Mutating an antibody against a Leptospiraceae STAS domain protein

The target is a STAS domain-containing protein from a Leptospiraceae bacterium: MGEDFKLSIEYEKDGTIPVIYLEGEITSEADEDISSAYSSIPSELKKKVVIEFSKTMYINSAGIATLIGLITKASEAQGKIEFSGLNSHFKKVMDIVGLADFVVIHDSLEQALEN

The starting antibody Fv, numbered sequentially along each chain, is: VH: QVQLVQSGAEVKKPGSSVKVSCKASGGDSNIQILGWVRQAPGQGLEWVGSVMIGLGKPNYARKFQGRVTITADKSSNIAYMELTSLRFEDTAVYYCAREPVSPSSDDSGGWVRQIDVWGQGTTVTVSS VL: QSALTQPPSASGSPGQSVTISCTGTYNDVEDFEFVSWYQQHAGKVPKLMIFENSQRPSGVPDRFSGSKSGNTASLTVSGLQAEDEADYYCSSYVLSLKSFVFGGGTKLTVL

This is the structural model for those sequences.
Amino acid sequence: MGEDFKLSIEYEKDGTIPVIYLEGEITSEADEDISSAYSSIPSELKKKVVIEFSKTMYINSAGIATLIGLITKASEAQGKIEFSGLNSHFKKVMDIVGLADFVVIHDSLEQALEN
Amino acid sequence: QVQLVQSGAEVKKPGSSVKVSCKASGGDSNIQILGWVRQAPGQGLEWVGSVMIGLGKPNYARKFQGRVTITADKSSNIAYMELTSLRFEDTAVYYCAREPVSPSSDDSGGWVRQIDVWGQGTTVTVSS
Amino acid sequence: QSALTQPPSASGSPGQSVTISCTGTYNDVEDFEFVSWYQQHAGKVPKLMIFENSQRPSGVPDRFSGSKSGNTASLTVSGLQAEDEADYYCSSYVLSLKSFVFGGGTKLTVL
Repeated sequence: MGEDFKLSIEYEKDGTIPVIYLEGEITSEADEDISSAYSSIPSELKKKVVIEFSKTMYINSAGIATLIGLITKASEAQGKIEFSGLNSHFKKVMDIVGLADFVVIHDSLEQALEN
Repeated sequence: QVQLVQSGAEVKKPGSSVKVSCKASGGDSNIQILGWVRQAPGQGLEWVGSVMIGLGKPNYARKFQGRVTITADKSSNIAYMELTSLRFEDTAVYYCAREPVSPSSDDSGGWVRQIDVWGQGTTVTVSS
Repeated sequence: QSALTQPPSASGSPGQSVTISCTGTYNDVEDFEFVSWYQQHAGKVPKLMIFENSQRPSGVPDRFSGSKSGNTASLTVSGLQAEDEADYYCSSYVLSLKSFVFGGGTKLTVL
């Protein structure tokens, strides 16, 4: 059993940008929590949703499949998913998987919030 | 348990186009990337390109850029490869292949992308 | 340029061991990290024999083994049997190209 998965949502930039913070291990057990968090965001705020990975310790194929599902769902709602807080290892993972072509990857949360 | 079933053989004239389909079934719900590999008579294996089902953006080998279009239909789990401006040298068997992506089984923390399951192949013959 | 080079042929007598090499050049130090090997009998579809340099899928006999040292991967077939006569291809995903690359193939003949 890996580290416990935790999720929180904060509405940053004066409540205009939802940020989903993911801690620990992103596996099949995290799918419902991540999907529910995204669904809880008011539709008018889904134009830009940031997923923050600074405290993420591990992601497997099921975790990546969940992220693909979110990107697809956001695209259907004419919204965007963007990433921040990826270390160099996880940036390489996003390249190998092919997700780097579908999301903006910011060097920092600060940069994600400025755009 | 994953099976890849491809459309039937095609005979085409030079300058025309061919579209081959590949239906994936029996797999799990993880990342699904379907690729295409061809083999001309008496020759080796040559990767053409791939597409991620769900997101739909393909990658192509440089040799095929501009002539190939690879697409996918998420609802039916079918990928398509269309090759245009056919030449005699495009005569080949075109294989659909599954490209799983997962953490490596060693302790390196690396991620592996590989080809594990092959379709039965679709023979495309370009003949005048 | 990124390429995987294999000898065009290899041979051995029944019961012997044969090693097929697969040597890569690469444009980035992280290219060719993981190599797979495929067996293809005449007229048949390729079959995965080795993945992640040295791992065997279920159902592949343990007389097939793989290793990698630097930019050279090796497939070793020990205890050669007549049914091992086939073409063998190495392959790797090359991140800098966002593409798979195959070696040219090695025809293994069992004498």

Every structure and binding outcome here is a computational prediction, not a measurement.

What does light-chain Tyr93→Lys/Leu95→Phe do? Tyr93 grazes target Ile96, while Leu95 rests against Lys92, Asp95 and Ile96. The variant is predicted to impair binding severely. Lys93 forms a salt bridge with target Asp95, but neither new side chain touches Ile96. The added charge pair may be poor compensation for uncovering that hydrophobic residue. The starting design remains the reference, the best so far, on which each variant is built.

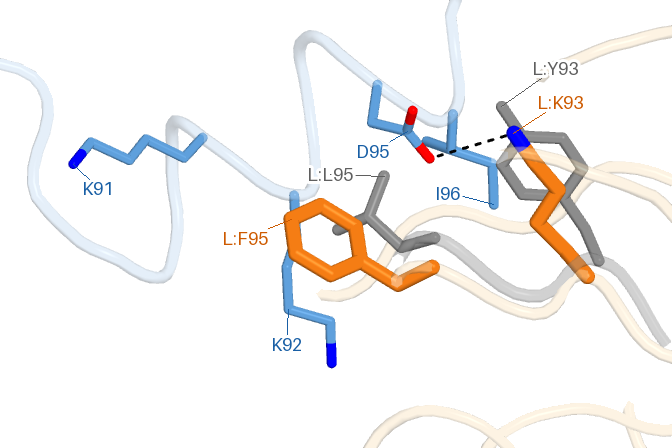
Light-chain Tyr93→Lys/Leu95→Phe near target Lys92, Asp95 and Ile96, with the old binder laid onto the new pose, old side chains gray, new ones orange and target residues blue. Throughout, dashed lines are the polar contacts of just the one model drawn; the discussion ignores those that don't recur across predictions.

How does heavy-chain Ser29→Lys/Ile31→Val/Leu55→Ile fare? Ser29 has no steady contact, Ile31 touches target Ser61, Ile64 and Ile68, and Leu55 meets Ile68, Ile71 and Phe102. Predicted binding is essentially unchanged, and the reference stays. Lys29 only brushes target Ala65, Val31 gives up Ser61, and Ile55 gives up Ile71. These conservative hydrophobic swaps still cover Ile68, which may explain the tolerance.

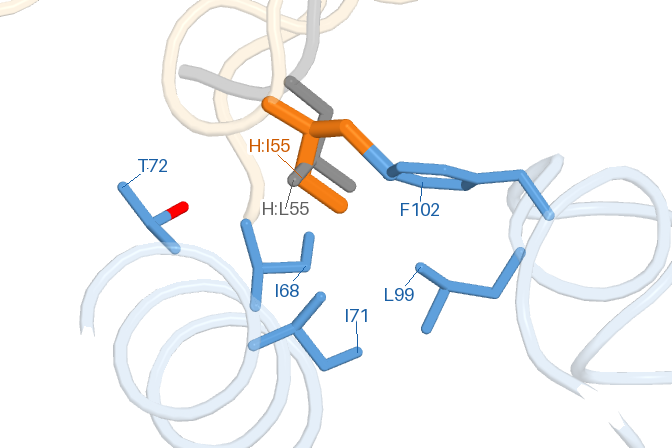
Heavy-chain Leu55→Ile beside target Ile68, Ile71 and Phe102.

What about heavy-chain Gly54→Ser/Arg113→Tyr? Gly54 lies at the edge of target Thr72, and Arg113, in CDR-H3, hydrogen-bonds to the backbone of target Ile96. This pair ranks far lower and is dropped. The complex cannot be modelled reliably, so there are no new contacts to read. Tyrosine may be unable to reproduce arginine's long, flexible reach to the backbone, though Ser54 could also contribute.

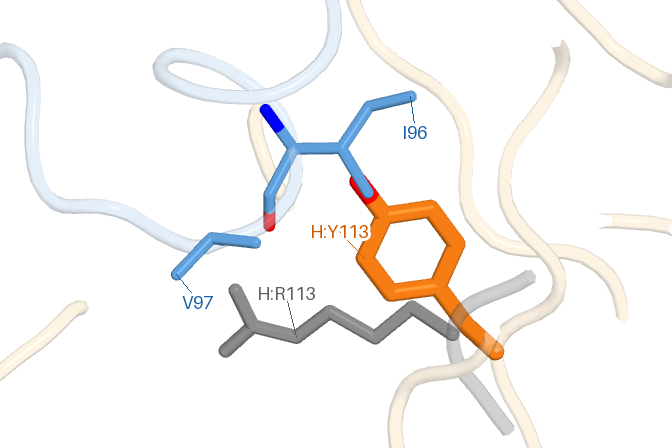
Heavy-chain Arg113→Tyr near target Ile96 and Val97, with the variant laid onto the earlier design's pose.

Does heavy-chain Asn59→Gln/Ser102→Gly make a difference? Asn59 skims target Asp101, and Ser102 skims Ser61. The variant is expected to enhance affinity and becomes the reference. Gln59 now brushes target Gly98, while Gly102 stays in light contact with Ser61. Such faint contacts do not explain the gain.

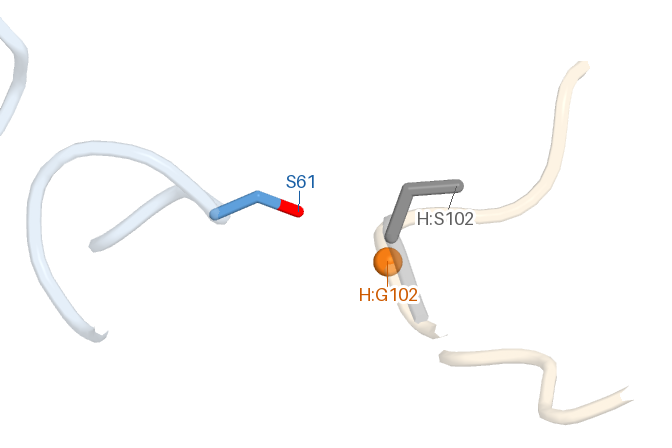
Heavy-chain Ser102→Gly next to target Ser61.

What comes of heavy-chain Ile31→Leu/Lys57→Ala/Gln59→Tyr? In the new reference, Ile31 touches target Ser61, Ile64, Ile68 and Val97, Lys57 leans on Phe102, and Gln59 hardly reaches Gly98. The combination is predicted to boost binding and is carried forward. Leu31 trades target Val97 for Ala65, and Ala57 still meets Phe102. Tyr59 lies against target Gly98, Asp101 and Phe102, hydrogen-bonding to Asp101 and the Gly98 backbone. A ring with a hydroxyl plausibly suits this partly polar, partly hydrophobic loop, but the three mutations share the credit.

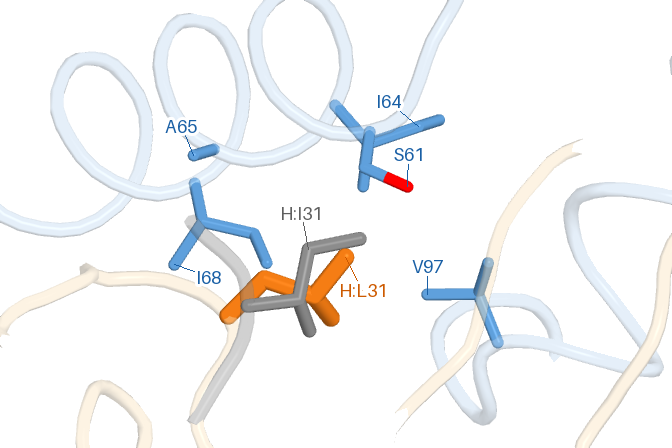
Heavy-chain Ile31→Leu among target Ser61, Ile64, Ala65, Ile68 and Val97.

Next, how does the target receive heavy-chain Asn30→Leu/Leu55→Phe/Tyr59→Val? Asn30 now hydrogen-bonds to the backbone of target Ala65 and touches Ile68, Leu55 sits on Ile68 and Ile71, and Tyr59 holds the Gly98 loop. The variant ranks lower and is set aside. Phe55 extends its reach to target Leu99 and Phe102, but Leu30 moves to Ala62 and Val59 loses contact. Neither leucine nor valine has a side chain that can hydrogen-bond, and the extra hydrophobic contact apparently does not make up for that.

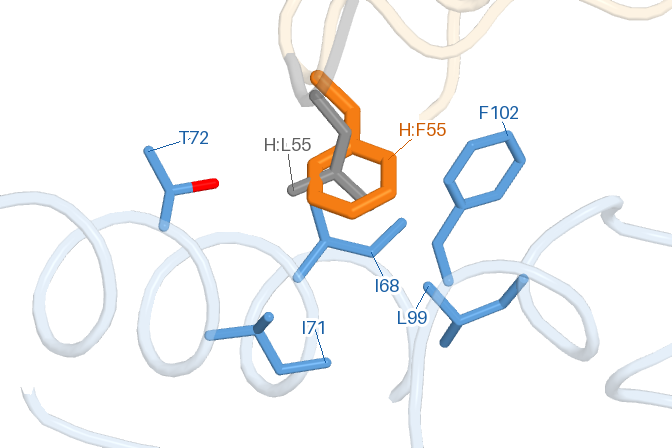
Heavy-chain Leu55→Phe near target Ile68, Ile71, Leu99 and Phe102.

What happens with heavy-chain Leu55→Ala/Tyr59→Gly and light-chain Leu95→Pro? The old residues cover, respectively, target Ile68 and Ile71, the Gly98 loop, and Lys92, Asp95 and Ile96. A large loss of affinity is expected, so the reference holds. Ala55 touches only target Phe102, while Gly59 and Pro95 have no stable partner. Stripping side-chain surface from several patches together is the likely cost.

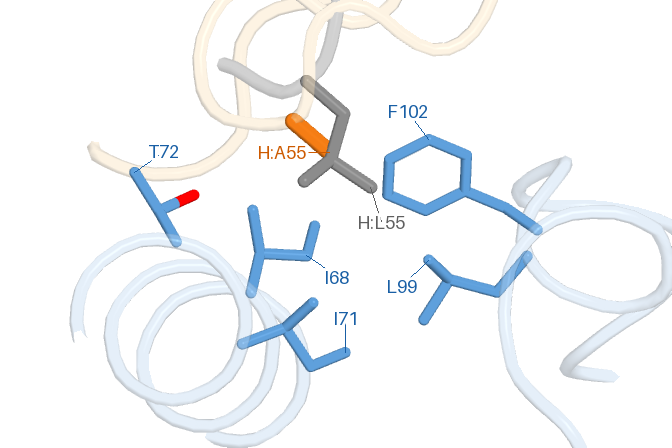
Heavy-chain Leu55→Ala with target Ile68, Ile71 and Phe102.

Where does heavy-chain Leu55→Phe/Gly109→Pro/Arg113→His lead? Leu55 contacts target Ile68 and Ile71, Gly109 grazes His89, and Arg113 bonds to the Ile96 backbone. These mutations are predicted to be highly damaging and are not kept. The antibody shifts on the target, with Phe55 meeting Ile68, Leu99 and Phe102, Pro109 and His113 out of contact, and heavy-chain Tyr59 losing its bond to target Asp101. Histidine is probably too short to replace arginine, and proline may also constrain the loop.

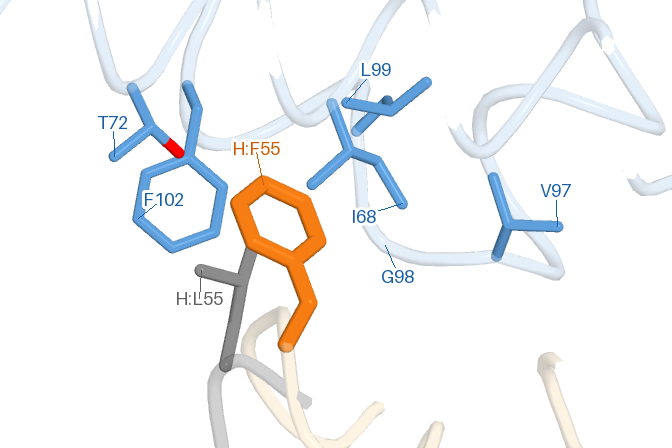
Heavy-chain Leu55→Phe near target Ile68, Leu99 and Phe102, with the old binder laid onto the new pose.

And heavy-chain Asn30→Thr/Ala57→Gly/Pro103→Asp? Asn30 bonds to the target's Ala65 backbone, Ala57 touches Phe102, and Pro103 rests on Asn60. The variant is predicted to diminish binding sharply and is discarded. Asp103 gains a hydrogen bond to target Tyr58, but Thr30 and Gly57 retain only glancing contacts, and heavy-chain Val101 loses its backbone bond to target Ser61. Proline's rigid ring may have been holding that stretch of CDR-H3 in place.

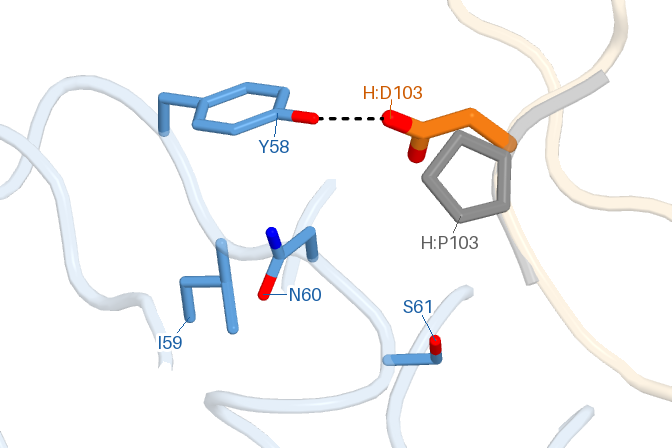
Heavy-chain Pro103→Asp beside target Tyr58, Asn60 and Ser61.

What is the effect of heavy-chain Trp111→Leu with light-chain Tyr93→Phe? Trp111 spans target Asn60, Ser61, Ile64, Val93 and Val97, whereas Tyr93 just skims Asp95 and Ile96. The pair ranks far below the reference, which stays. Phe93 makes the same faint contacts, but Leu111 reaches only target Asn60 and Val93. Leucine seems too small for the space that tryptophan's broad ring fills, making it the likelier cause.

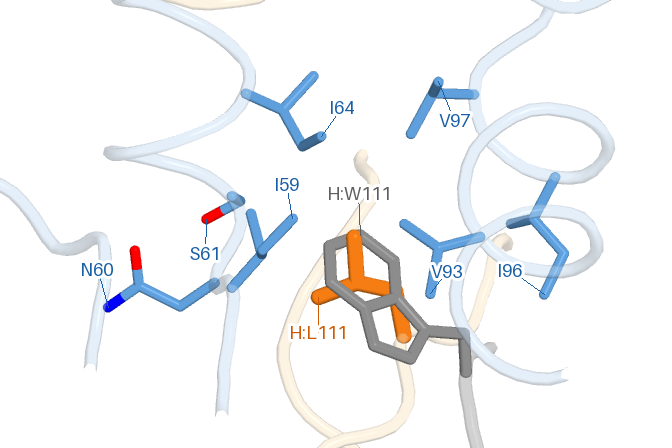
Heavy-chain Trp111→Leu among target Asn60, Ser61, Ile64, Val93 and Val97.

How does heavy-chain Pro58→Gln/Val101→Trp/Trp111→Val compare? Pro58 touches target Phe102, Val101 contacts Ile96 and Val97 and bonds to Ser61 through its backbone, and Trp111 stretches from Asn60 to Val97. This variant is expected to reduce affinity greatly and is left behind. Trp101 spreads over target Ser61, Ile64, Ala65, Ile68 and Val97 but loses the backbone bond. Val111 keeps only Val93 and Val97, and Gln58 disengages. A tryptophan placed elsewhere in the loop does not appear to substitute for Trp111.

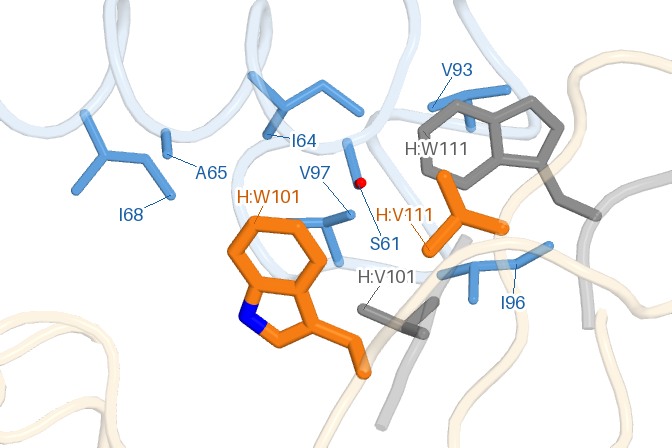
Heavy-chain Val101→Trp/Trp111→Val near target Ser61, Ile64, Ile68, Val93 and Val97.

What follows from heavy-chain Leu31→Asn/Met52→Leu/Tyr59→Asn? Leu31 lies along the target helix from Ser61 to Ile68, Met52 touches Ile68 and Val97, and Tyr59 bonds to Gly98 and Asp101. The set is predicted to be tolerated, with no gain to displace the reference. Asn31 hydrogen-bonds to the target's Ser61 backbone, Leu52 meets Ile68 and Leu99, and Asn59 has no steady contact. Either the new contacts offset the loss of Tyr59, or that residue matters less than its hydrogen bonds suggest.

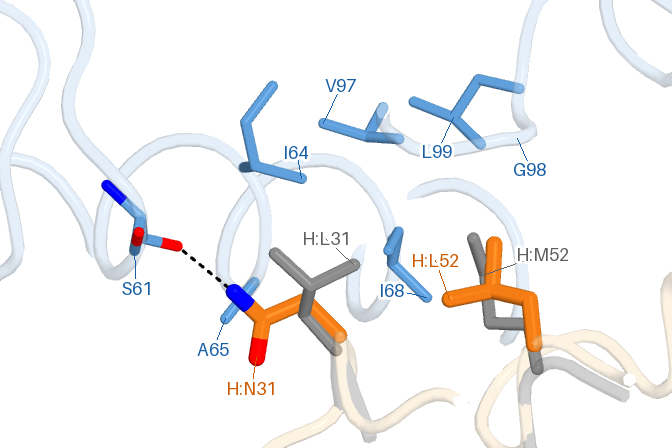
Heavy-chain Leu31→Asn/Met52→Leu near target Ser61, Ala65, Ile68 and Leu99.

What does the model make of heavy-chain Tyr59→Leu/Pro103→Trp/Arg113→His? The old residues engage the target's Gly98 loop, Asn60 and the Ile96 backbone, respectively. Binding is predicted to be strongly impaired, and the reference is unchanged. The antibody settles in a different position, with Trp103 against target Tyr58, Ile59, Phe90 and Val93. Leu59 only grazes the target, His113 makes no steady contact, and heavy-chain Val101 loses its bond to target Ser61. The new aromatic contacts seem a poor exchange for those hydrogen bonds.

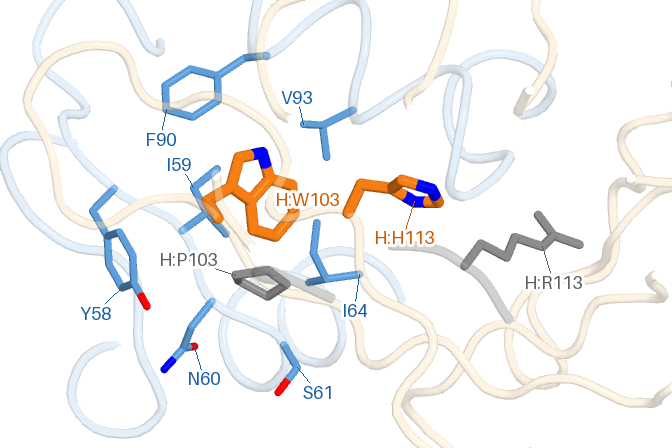
Heavy-chain Pro103→Trp/Arg113→His, with target Tyr58, Ile59, Phe90 and Val93.

How does heavy-chain Met52→Phe/Arg113→Leu turn out? Met52 sits against target Ile68 and Val97, and Arg113 donates its hydrogen bond to the Ile96 backbone. The variant ranks much lower and is not adopted. No trustworthy binding position emerges, so the cause is uncertain. Leucine cannot donate that bond, and a rigid phenyl ring may fit poorly where flexible methionine sat.

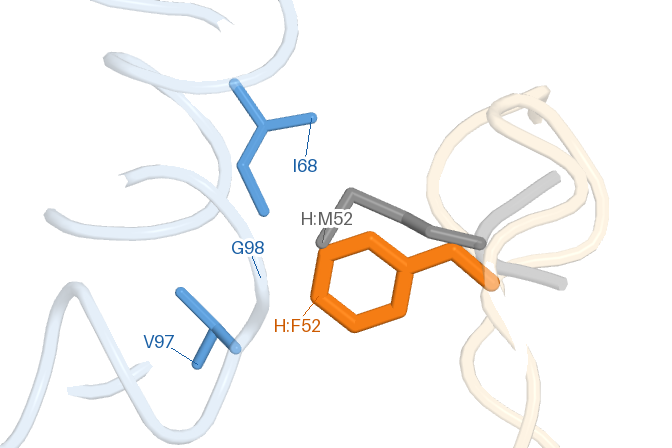
Heavy-chain Met52→Phe near target Ile68, Val97 and Gly98.

What about heavy-chain Met52→Leu/Gly54→Ala/Gly109→Asn? Met52 touches target Ile68 and Val97, and the glycines lightly brush Thr72 and His89, respectively. The trio is predicted to be advantageous and becomes the reference. Leu52 keeps target Ile68, Ala54 grazes Ile68 and Thr72, and Asn109 remains at the edge of His89. The contacts offer little explanation, though replacing glycines might steady the loops.

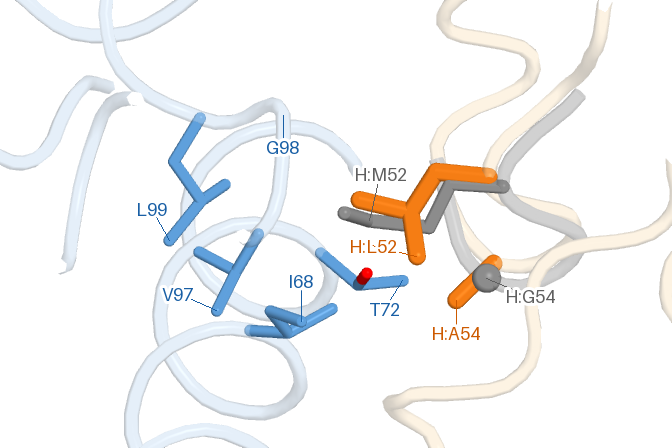
Heavy-chain Met52→Leu/Gly54→Ala beside target Ile68 and Thr72.

What changes with heavy-chain Asn30→Ile/Leu52→Phe/Val101→Leu? Asn30 bonds to the target's Ala65 backbone, Leu52 rests on Ile68, and Val101 touches Ile96 and Val97 while bonding to Ser61. The variant is expected to reduce affinity substantially, leaving the reference in place. Ile30 loses the hydrogen bond, Phe52 adds target Val97, and Leu101 keeps the Ser61 bond but loses Ile96. Heavy-chain Pro58 and Tyr59 also loosen their hold on target Phe102 and Asp101, suggesting that the added bulk disturbs neighbouring contacts.

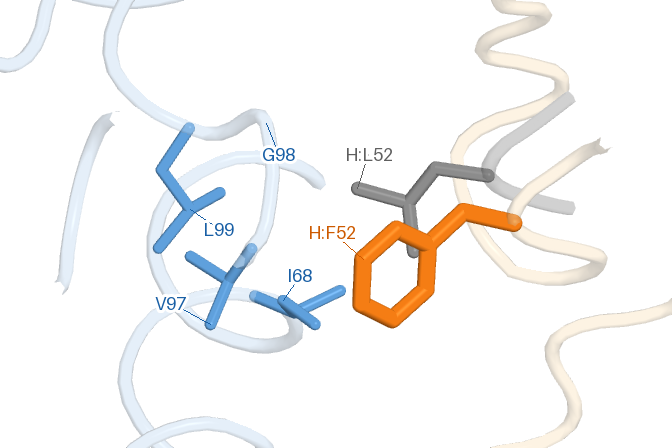
Heavy-chain Leu52→Phe near target Ile68, Val97 and Leu99.

How does heavy-chain Leu31→Asn with light-chain Glu30→Val rank? Leu31 covers target Ser61, Ile64, Ala65 and Ile68, and Glu30 forms a salt bridge with Lys92. The pair ranks about level with the reference and is not carried forward. Asn31 again bonds to the target's Ser61 backbone and touches Ala65, while Val30 makes no lasting contact. The hydrogen bond may compensate for lost hydrophobic contact, and the salt bridge seems dispensable.

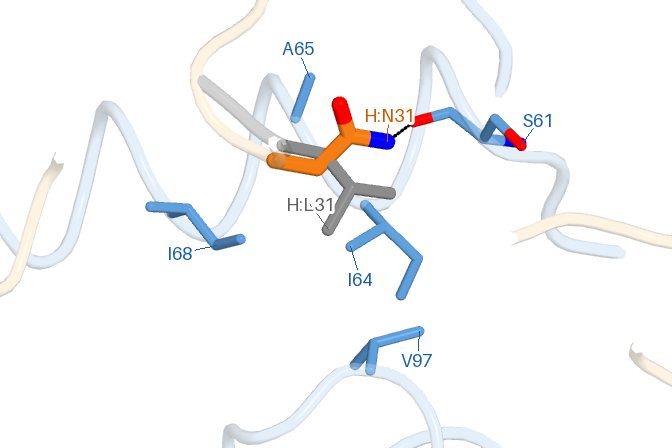
Heavy-chain Leu31→Asn near target Ser61, Ile64, Ala65 and Ile68.

The best design overall therefore carries heavy-chain Ile31→Leu/Met52→Leu/Gly54→Ala/Lys57→Ala/Asn59→Tyr/Ser102→Gly/Gly109→Asn and the original light chain. It ranks far higher than the start, with a confidently predicted interface. Its sequence is: VH: QVQLVQSGAEVKKPGSSVKVSCKASGGDSNLQILGWVRQAPGQGLEWVGSVLIALGAPYYARKFQGRVTITADKSSNIAYMELTSLRFEDTAVYYCAREPVGPSSDDSNGWVRQIDVWGQGTTVTVSS VL: QSALTQPPSASGSPGQSVTISCTGTYNDVEDFEFVSWYQQHAGKVPKLMIFENSQRPSGVPDRFSGSKSGNTASLTVSGLQAEDEADYYCSSYVLSLKSFVFGGGTKLTVL

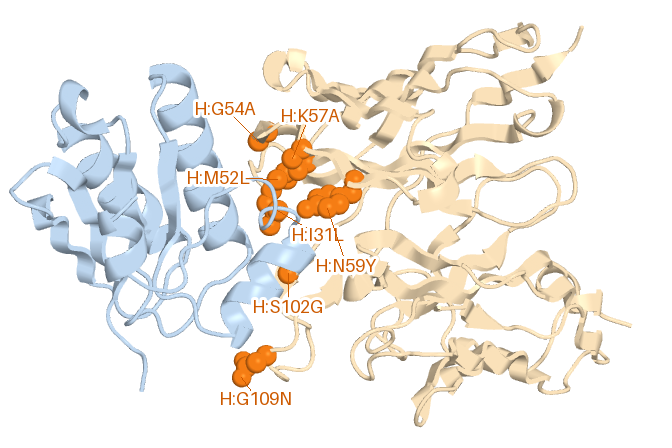
The whole final complex, with the target pale blue, the binder pale orange and side chains that differ from the start as orange spheres.

What does this target want from a binder? The predictions favor covering its hydrophobic helix faces while hydrogen-bonding to its backbone. Since mutations always came in groups, the clearest lessons are those that recur. Target Ile64, Val93, Ile96 and Val97 favor a large aromatic side chain, heavy-chain Trp111, with compact Val101 alongside and Pro103 against target Asn60. The target's Ile96 and Ala65 backbones favor the hydrogen bonds of heavy-chain Arg113 and Asn30. Every variant replacing any of these five antibody residues ranks lower.

Around target Ile68, the predictions favor medium aliphatic side chains at heavy-chain positions 52 and 55, and light-chain Leu95 appears to play a similar role at target Ile96. Heavy-chain position 31 accepts an aliphatic residue or asparagine. Heavy-chain Tyr59 suits the target's Gly98, Asp101 and Phe102, although it can be lost without a predicted penalty in one combination, as can light-chain Glu30. The changes to avoid, by these predictions, are phenylalanine at heavy-chain 52 or 55, a smaller residue in place of Trp111, and new contacts bought at the expense of the established backbone hydrogen bonds.